A nanobody against the nitrogen fixation protein NifZ

The surface of NifZ that this nanobody covers is built from strands and their neighbouring loops. It presents aliphatic side chains, phenylalanines, a histidine and an arginine, together with acidic residues in the loops and a helical segment.

Target sequence: MTEGRFPKYRRGQRVKAAIDLINDGSFPNTEPDGIVLGAGATGEIVRVAIHTEADVPIYTVDFGVQLLIGCFEEEITVL

Starting nanobody: EVQLVESGGGLVQAGGSLRLSCVASGIQANLNFMAWYRQPPGNERDWVATIIRSRTYLADSVKGRFTVSRDNAKNTLYLQMNSLEPEDTATYYCWDMVYGIWGQGTLVTVSS

Structure prediction before any mutation:
Amino acid sequence: MTEGRFPKYRRGQRVKAAIDLINDGSFPNTEPDGIVLGAGATGEIVRVAIHTEADVPIYTVDFGVQLLIGCFEEEITVL
Amino acid sequence: EVQLVESGGGLVQAGGSLRLSCVASGIQANLNFMAWYRQPPGNERDWVATIIRSRTYLADSVKGRFTVSRDNAKNTLYLQMNSLEPEDTATYYCWDMVYGIWGQGTLVTVSS
Repeated sequence: MTEGRFPKYRRGQRVKAAIDLINDGSFPNTEPDGIVLGAGATGEIVRVAIHTEADVPIYTVDFGVQLLIGCFEEEITVL
Repeated sequence: EVQLVESGGGLVQAGGSLRLSCVASGIQANLNFMAWYRQPPGNERDWVATIIRSRTYLADSVKGRFTVSRDNAKNTLYLQMNSLEPEDTATYYCWDMVYGIWGQGTLVTVSS
């Protein structure tokens, strides 16, 4: 049914990190190549965006304590 | 609060180059999901380039001429524009997909 352009998750849905999110250097409070967010950390989707030219959904997830992280679909899963 | 400020626009002759900057500010600001758009005078805002994590995407009209990059240590997104054409005249905006915010724009005018 859905062909990769439609998001699997919606705003308000509770999710967890499916894998460790590694710092690519853009998170100043974490070591380069360090773990920004460990697998299993829970959060809530507060924004869903799709960039039609890149054809991927982008999820803004609130993991608490002012930690908003943009995630790919494969980086999160439902609780 | 996250804010985006563009700079580097100006008047340039066709064939010239400019480098635009987009500086992000805010406690948790990052540049992992960013895009450049442009709005030609009297027209709609058009997509130019996107950087998502380590991958970049460019509109067909600018491939080979424009490059997008970022300097995470400076919280700055760049758009390097080479071989500029009069059709590139527009206000250029950066967009943060995570926060859903736009900068104020920087005007680029390319004269023939």

Every structure and outcome here comes from prediction, and none from measurement. Residues are numbered sequentially along each chain, without an antibody numbering scheme. All changes are in the binder, within its three binding loops (CDR1 to CDR3). Each variant is made from, and compared with, the current lead, which at first is the starting nanobody.

1. The first variant combines A29I and L31Y in CDR1 with I52K in CDR2. A29 and L31 only graze target S26, while I52 rests against target F72. Probably, these changes leave the binder holding the target far less tightly. No reliable binding arrangement emerges, so there are no new contacts to interpret. A charge placed at a nonpolar contact is a plausible cause, as is crowding by the larger CDR1 residues.

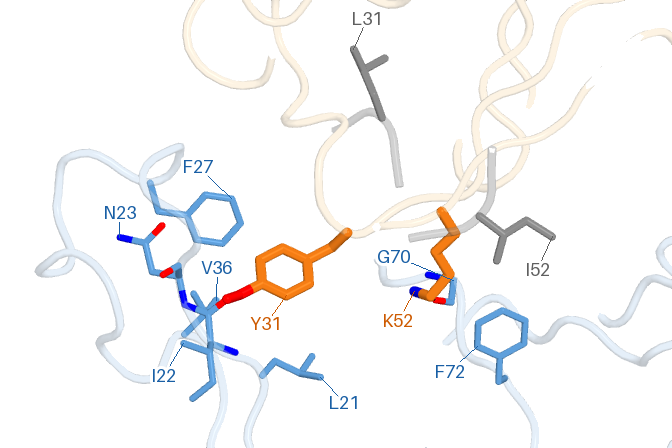
Binder changes I52K and L31Y, with old side chains in gray, new ones in orange and target residues, including F27, G70 and F72, in blue. These views use one predicted model apiece and draw its polar contacts as dashes; the text counts only contacts that most of the models share.

2. N32K replaces a CDR1 residue that hydrogen bonds to target S26. V98Y replaces a CDR3 residue that lies against target T60 and bonds to it through the backbone. With these changes, the binder is predicted to bind less strongly. K32 meets target S26 and F27, but Y98 only brushes R47 and T60, and binder F33 loses target F72. The weakened hold on T60 may outweigh contacts gained in CDR2, though neither change is tested alone.

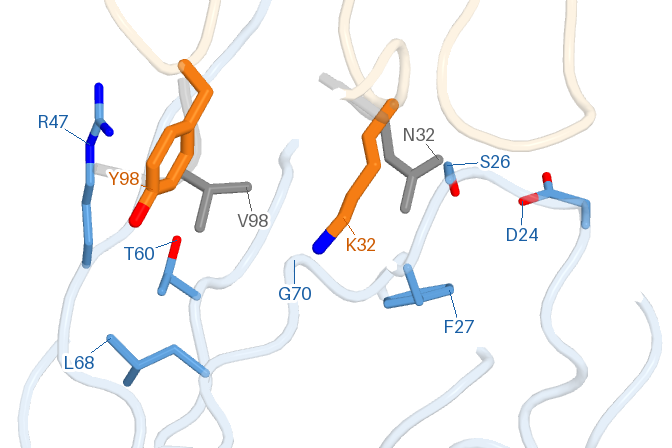
Binder changes N32K and V98Y with target S26, F27, R47 and T60.

3. M97F alters a CDR3 residue whose side chain touches target H51 and whose backbone hydrogen bonds to target R47. Set against the current lead, the variant is predicted to bind about the same, and it is not kept. F97 preserves both contacts and also reaches target I58. The site apparently accepts a ring in place of a flexible nonpolar chain, with no clear gain from this alone.

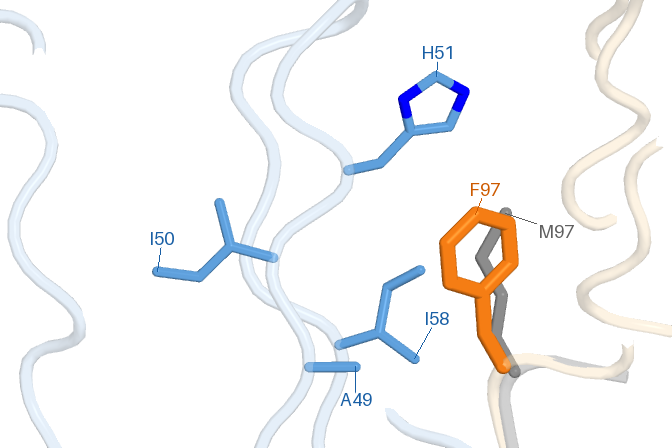
Binder change M97F with target A49, I50, H51 and I58.

4. N30W and N32T replace CDR1 asparagines that both meet target S26, the second through a hydrogen bond. In the prediction, these changes leave binding about as tight, and the current lead stands. W30 spreads over target F27, P28 and L67, while T32 touches S26 and F27. The added packing may simply offset the lost hydrogen bond, since a wider footprint need not be a better one.

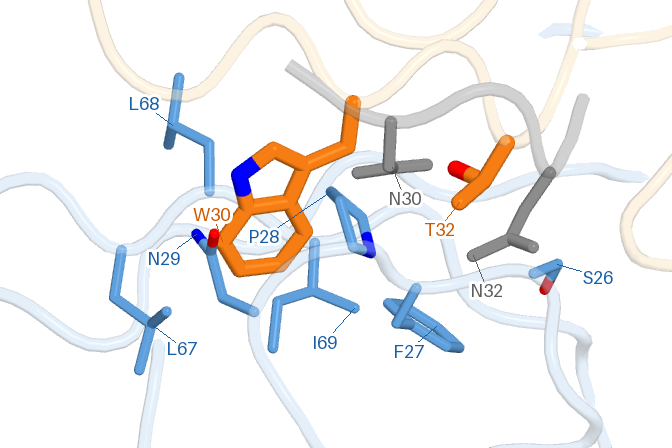
Binder changes N30W and N32T with target S26, F27, P28 and L67.

5. N32I, R53N and G100E alter all three loops. N32 bonds to target S26, and G100 lies at the edge of target R47. R53 leans on target F72, hydrogen bonds to the backbone of G70 and forms a salt bridge with E75. Changed this way, the binder is expected to bind far less strongly. The complex cannot be modelled with confidence. Asparagine lacks the reach and charge of arginine, which makes R53N a reasonable but unproven suspect.

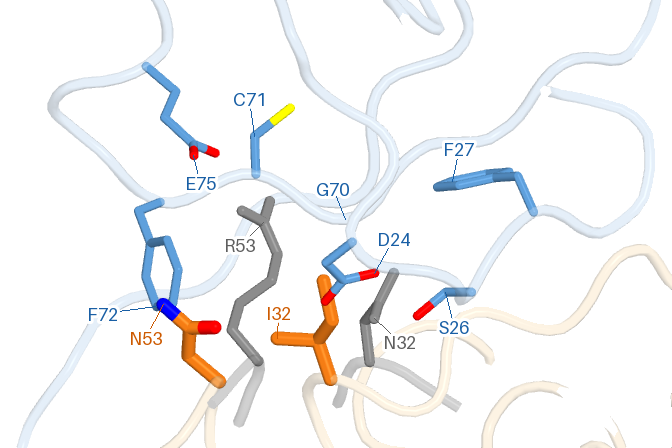
Binder changes R53N and N32I with target S26, G70, F72 and E75.

6. Y99E and G100L are neighbours in CDR3, where Y99 lies against target L68 and G100 scarcely reaches target R47. Compared with the current lead, the variant is predicted to bind more weakly. L100 now packs against R47, but E99 makes little contact with L68. A carboxylate is a poor partner for leucine, which may explain the loss, although giving up the flexible glycine could also contribute.

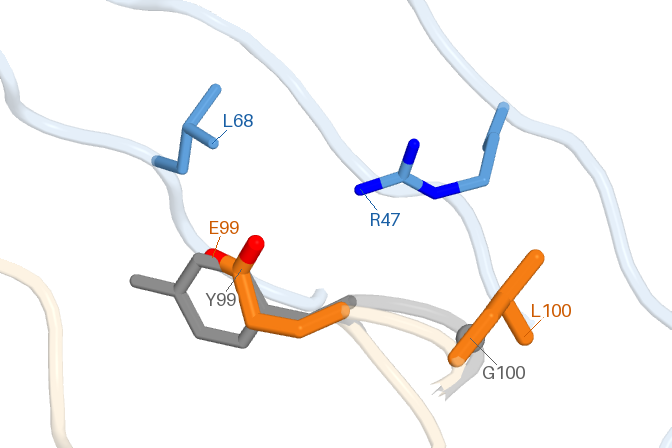
Binder changes Y99E and G100L with target R47 and L68.

7. I52L is paired with M97F. The old I52 contacts target F72, and M97 contacts target H51 and R47. Together, the changes are predicted to leave the binder holding more tightly, and the variant becomes the current lead. L52 reaches target V56 and I58 as well as F72, and F97 again adds I58. Nearby, binder R55 gains contact with target F72 and a salt bridge to E74. Since M97F alone is neutral, the different branching of leucine likely makes the difference, either by itself or together with F97.

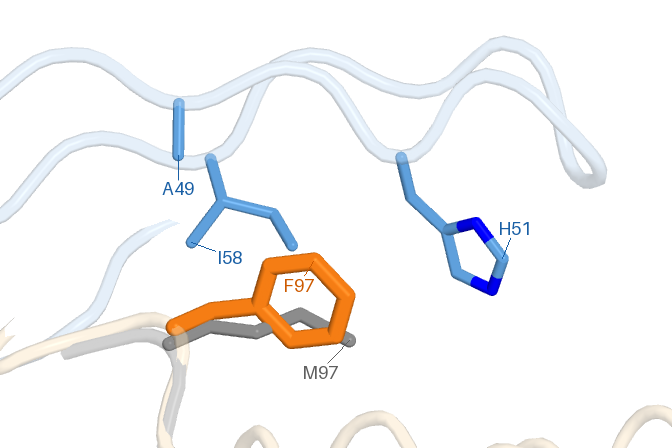
Binder change M97F with target A49, H51 and I58.

8. N32G accompanies R53K and S54R in CDR2. Beforehand, N32 bonds to target S26, R53 engages target G70, F72 and E75, and S54 has no lasting partner. With these changes, the binder is expected to bind more strongly, and all three are carried forward. R54 forms a salt bridge with target D33 and bonds to the backbone of D24. K53 gives up G70, keeps F72 and E75, and adds D24, while G32 makes little contact. A new positive charge beside an acidic loop is the likely benefit, though it is not isolated.

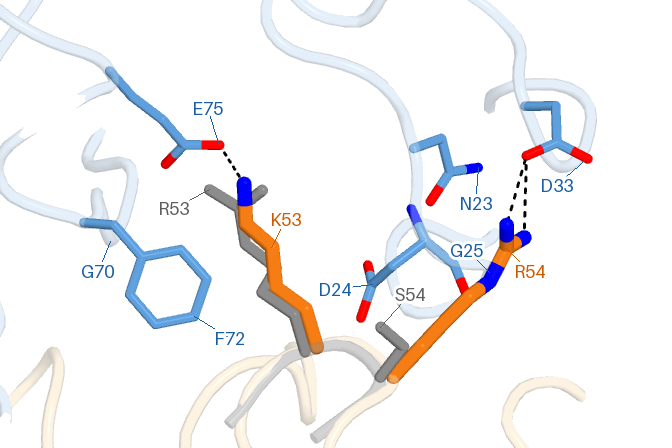
Binder changes R53K and S54R with target D24, D33, F72 and E75.

9. R54L, F97V and Y99D come together. R54 engages target D24 and D33, F97 covers target H51 and I58, and Y99 touches target L68. Against the current lead, the variant is predicted to bind far more weakly. L54 still touches D24 but has no salt bridge or hydrogen bond, V97 falls short of H51, and D99 leaves L68. Both charge pairing and nonpolar packing appear to suffer, in shares that cannot be separated.

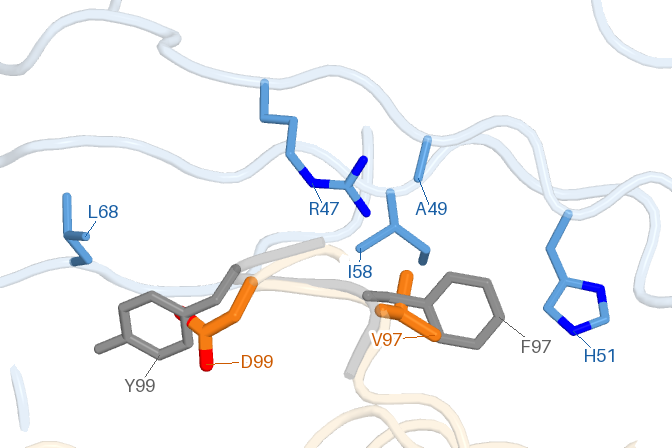
Binder changes F97V and Y99D with target R47, H51, I58 and L68.

10. K53R and F97W enlarge two residues: K53, which meets target D24, F72 and E75, and F97, which sits on target H51 and I58. Probably, binding stays about as tight, and the variant is not adopted. R53 regains its hydrogen bond to the backbone of target G70, and W97 extends to target A49 and I50. The extra contacts bring no evident gain, suggesting that either basic residue and either ring can serve.

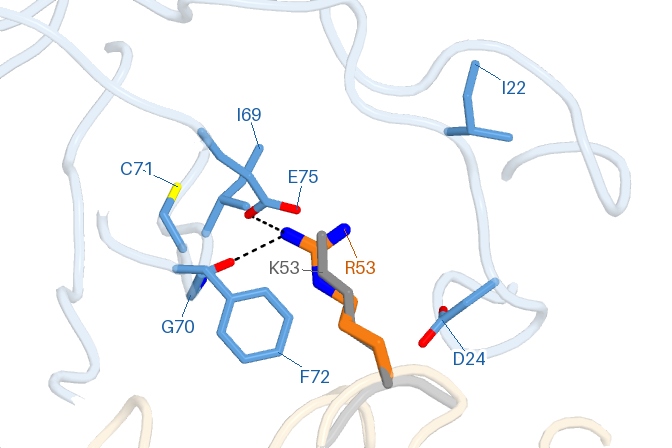
Binder change K53R with target D24, G70, F72 and E75.

11. Y99I exchanges the CDR3 ring that rests on target L68 for a smaller, branched side chain. So changed, the binder is predicted to bind more strongly, and it becomes the current lead. I99 itself only skims target R47 and L68, and the gains appear in CDR1. Binder Q28 forms a backbone-to-backbone hydrogen bond with L68, A29 packs against L68, and N30 bonds to target S26. Removing the ring may let CDR1 settle onto the target, so the benefit seems indirect.

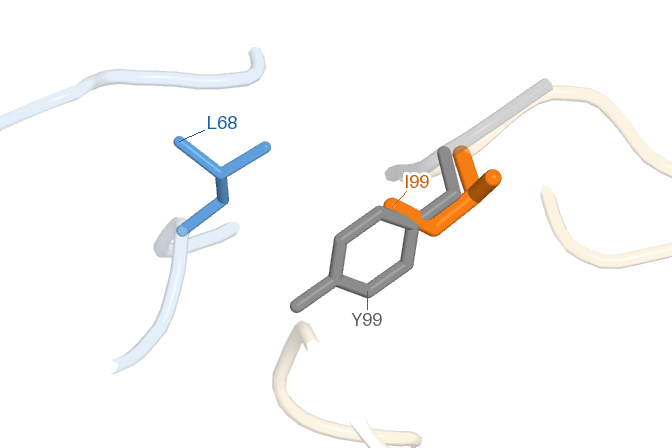
Binder change Y99I with target L68.

12. L52G removes the side chain that meets target V56, I58 and F72, while I99T adds a hydroxyl at a position in light contact with target R47 and L68. In the model, these changes leave the binder holding far less tightly. G52 has no stable contact, T99 only grazes R47, and binder Q28 and A29 lose L68. An unfilled nonpolar patch is the likely main cost, although threonine may contribute by unsettling CDR1.

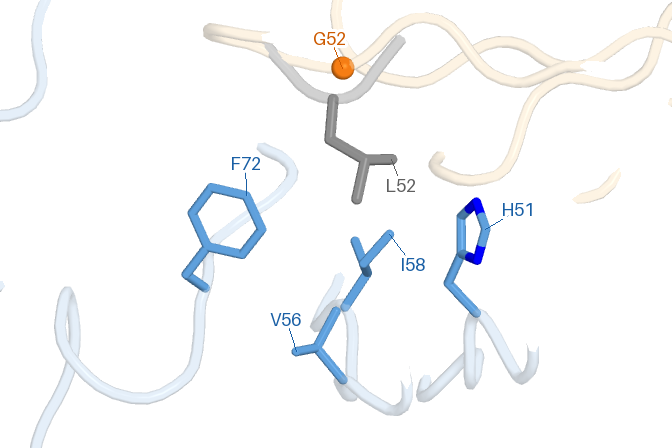
Binder change L52G with target H51, V56, I58 and F72.

13. F97A leaves a methyl group in place of the side chain lying on target H51 and I58. With this single change, the binder is expected to bind far less strongly. A97 retains the backbone hydrogen bond to target R47 and still touches I58, but loses H51. Reach appears to be what matters: methionine, phenylalanine and tryptophan all meet H51 and are tolerated, whereas alanine and valine miss it and occur in much poorer variants.

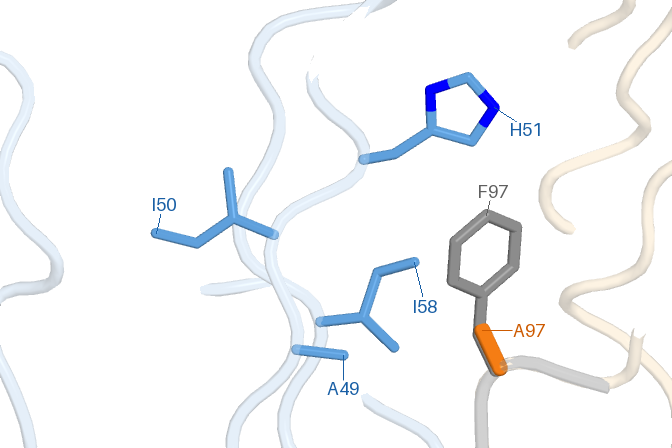
Binder change F97A with target A49, I50, H51 and I58.

14. F33M alters the CDR1 ring that contacts target I58, G70, C71 and F72. R54G removes the side chain that touches target D24 and pairs with D33. Relative to the current lead, the variant is predicted to bind more weakly. M33 keeps its partners except C71, G54 makes no lasting contact, and binder Q28 and A29 release target L68. The missing salt bridge is a plausible cause, but the loss of the ring may also count.

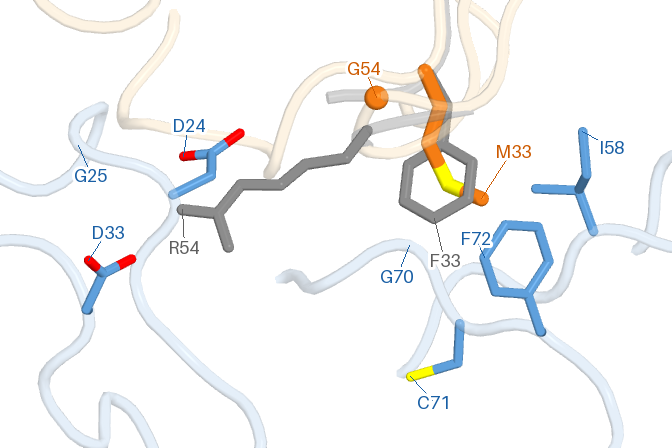
Binder changes F33M and R54G with target D24, D33, I58, C71 and F72.

15. L52G is now combined with R55F and F97Y. L52 contacts target V56, I58 and F72, R55 touches target F72 and pairs with E74, and F97 covers target H51 and I58. Probably, the changes leave binding far less tight. The binder finds no dependable placement, so contacts cannot explain the result. L52G is shared with variant 12 and may again be costly, leaving the effect of tyrosine at 97 unknown.

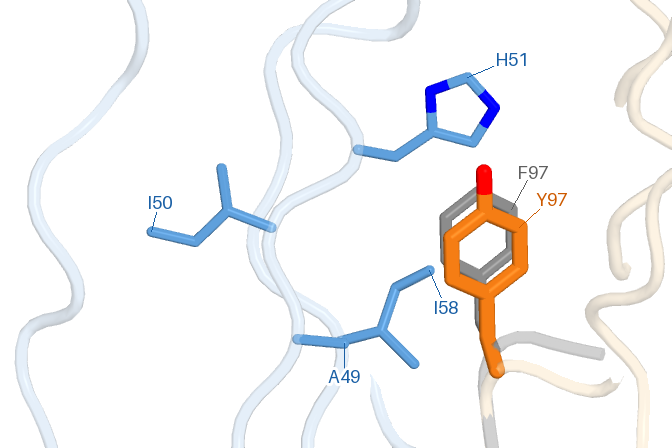
Binder change F97Y with target A49, I50, H51 and I58.

16. T50P replaces a CDR2 threonine that both touches and hydrogen bonds to target H51. With proline here, the binder is predicted to bind far less strongly. P50 stays against H51 without the hydrogen bond, and CDR1 trades its contacts with target L68 for others. Proline has neither a hydroxyl nor a backbone NH, and it restricts the chain, so local distortion may add to the cost of the lost bond.

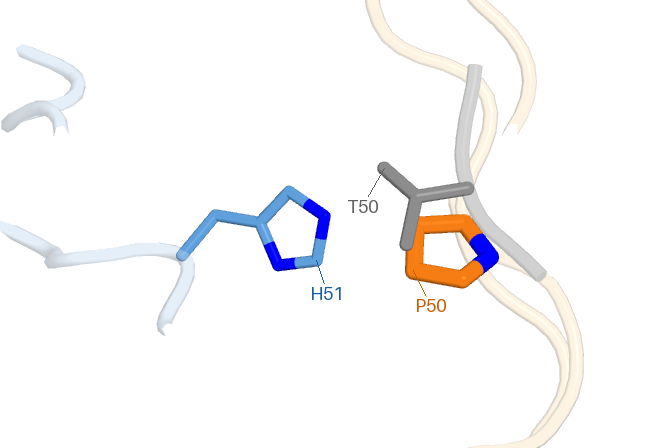
Binder change T50P with target H51.

17. K53R keeps the positive charge that pairs with target E75, while R55E reverses the charge of a residue that touches target F72 and pairs with E74. Beside the current lead, the variant is predicted to bind more weakly. R53 adds its bond to target G70, but E55 has no steady partner, and CDR1 loses target L68. Because arginine at 53 is tolerated in variant 10, the likelier cause is a negative charge facing E74.

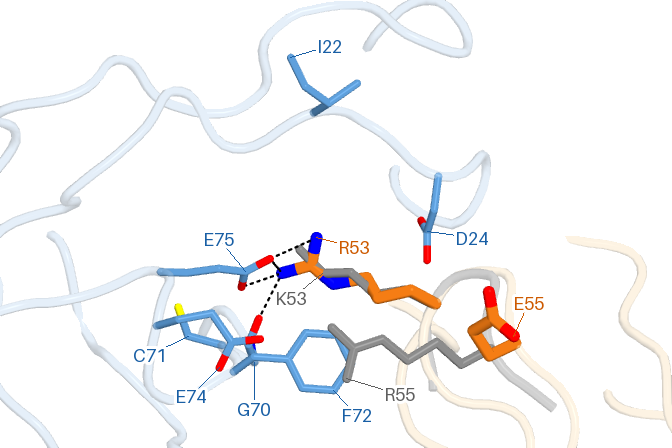
Binder changes K53R and R55E with target G70, F72, E74 and E75.

The best design overall is variant 11, which carries N32G, I52L, R53K, S54R, M97F and Y99I. Its interface is modelled with confidence, and it is predicted to bind far more tightly than the starting nanobody.

Final sequence: EVQLVESGGGLVQAGGSLRLSCVASGIQANLGFMAWYRQPPGNERDWVATILKRRTYLADSVKGRFTVSRDNAKNTLYLQMNSLEPEDTATYYCWDFVIGIWGQGTLVTVSS

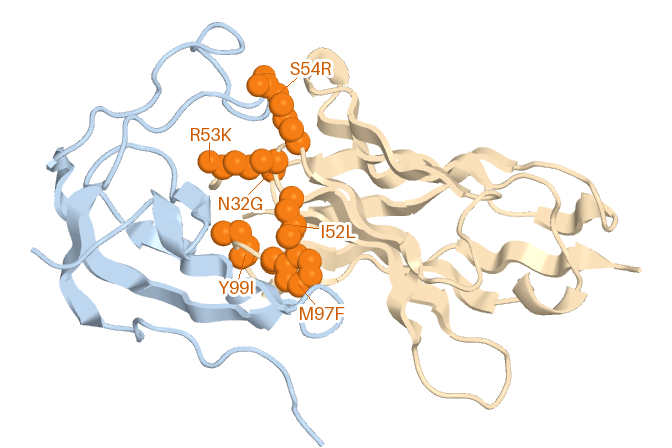
The final complex, with the target in pale blue, the binder in pale orange and the side chains that differ from the start as orange spheres.

The predictions favor a binder that covers the target's nonpolar patch and matches the acidic residues beside it. Binder F33 and L52 cover target I58 and F72, with leucine also reaching V56. Position 97 needs a large, mostly nonpolar side chain that reaches target H51, to which binder T50 and framework W47 hydrogen bond. The backbones of binder residues 97 and 98 fasten CDR3 to target R47 and T60. Positive side chains at 53, 54 and 55 pair with target E75, D33 and E74 respectively, although their individual worth is inferred from combined changes. Isoleucine is preferred to tyrosine at 99, apparently because it lets CDR1 reach target L68, and the hydrogen bond from position 32 seems dispensable.

The predictions argue most directly against alanine at 97 and proline at 50. On the less certain evidence of combined changes, they also disfavor glycine or lysine at 52, tyrosine at 98, acidic residues at 99, and the removal or reversal of positive charge at 53 to 55.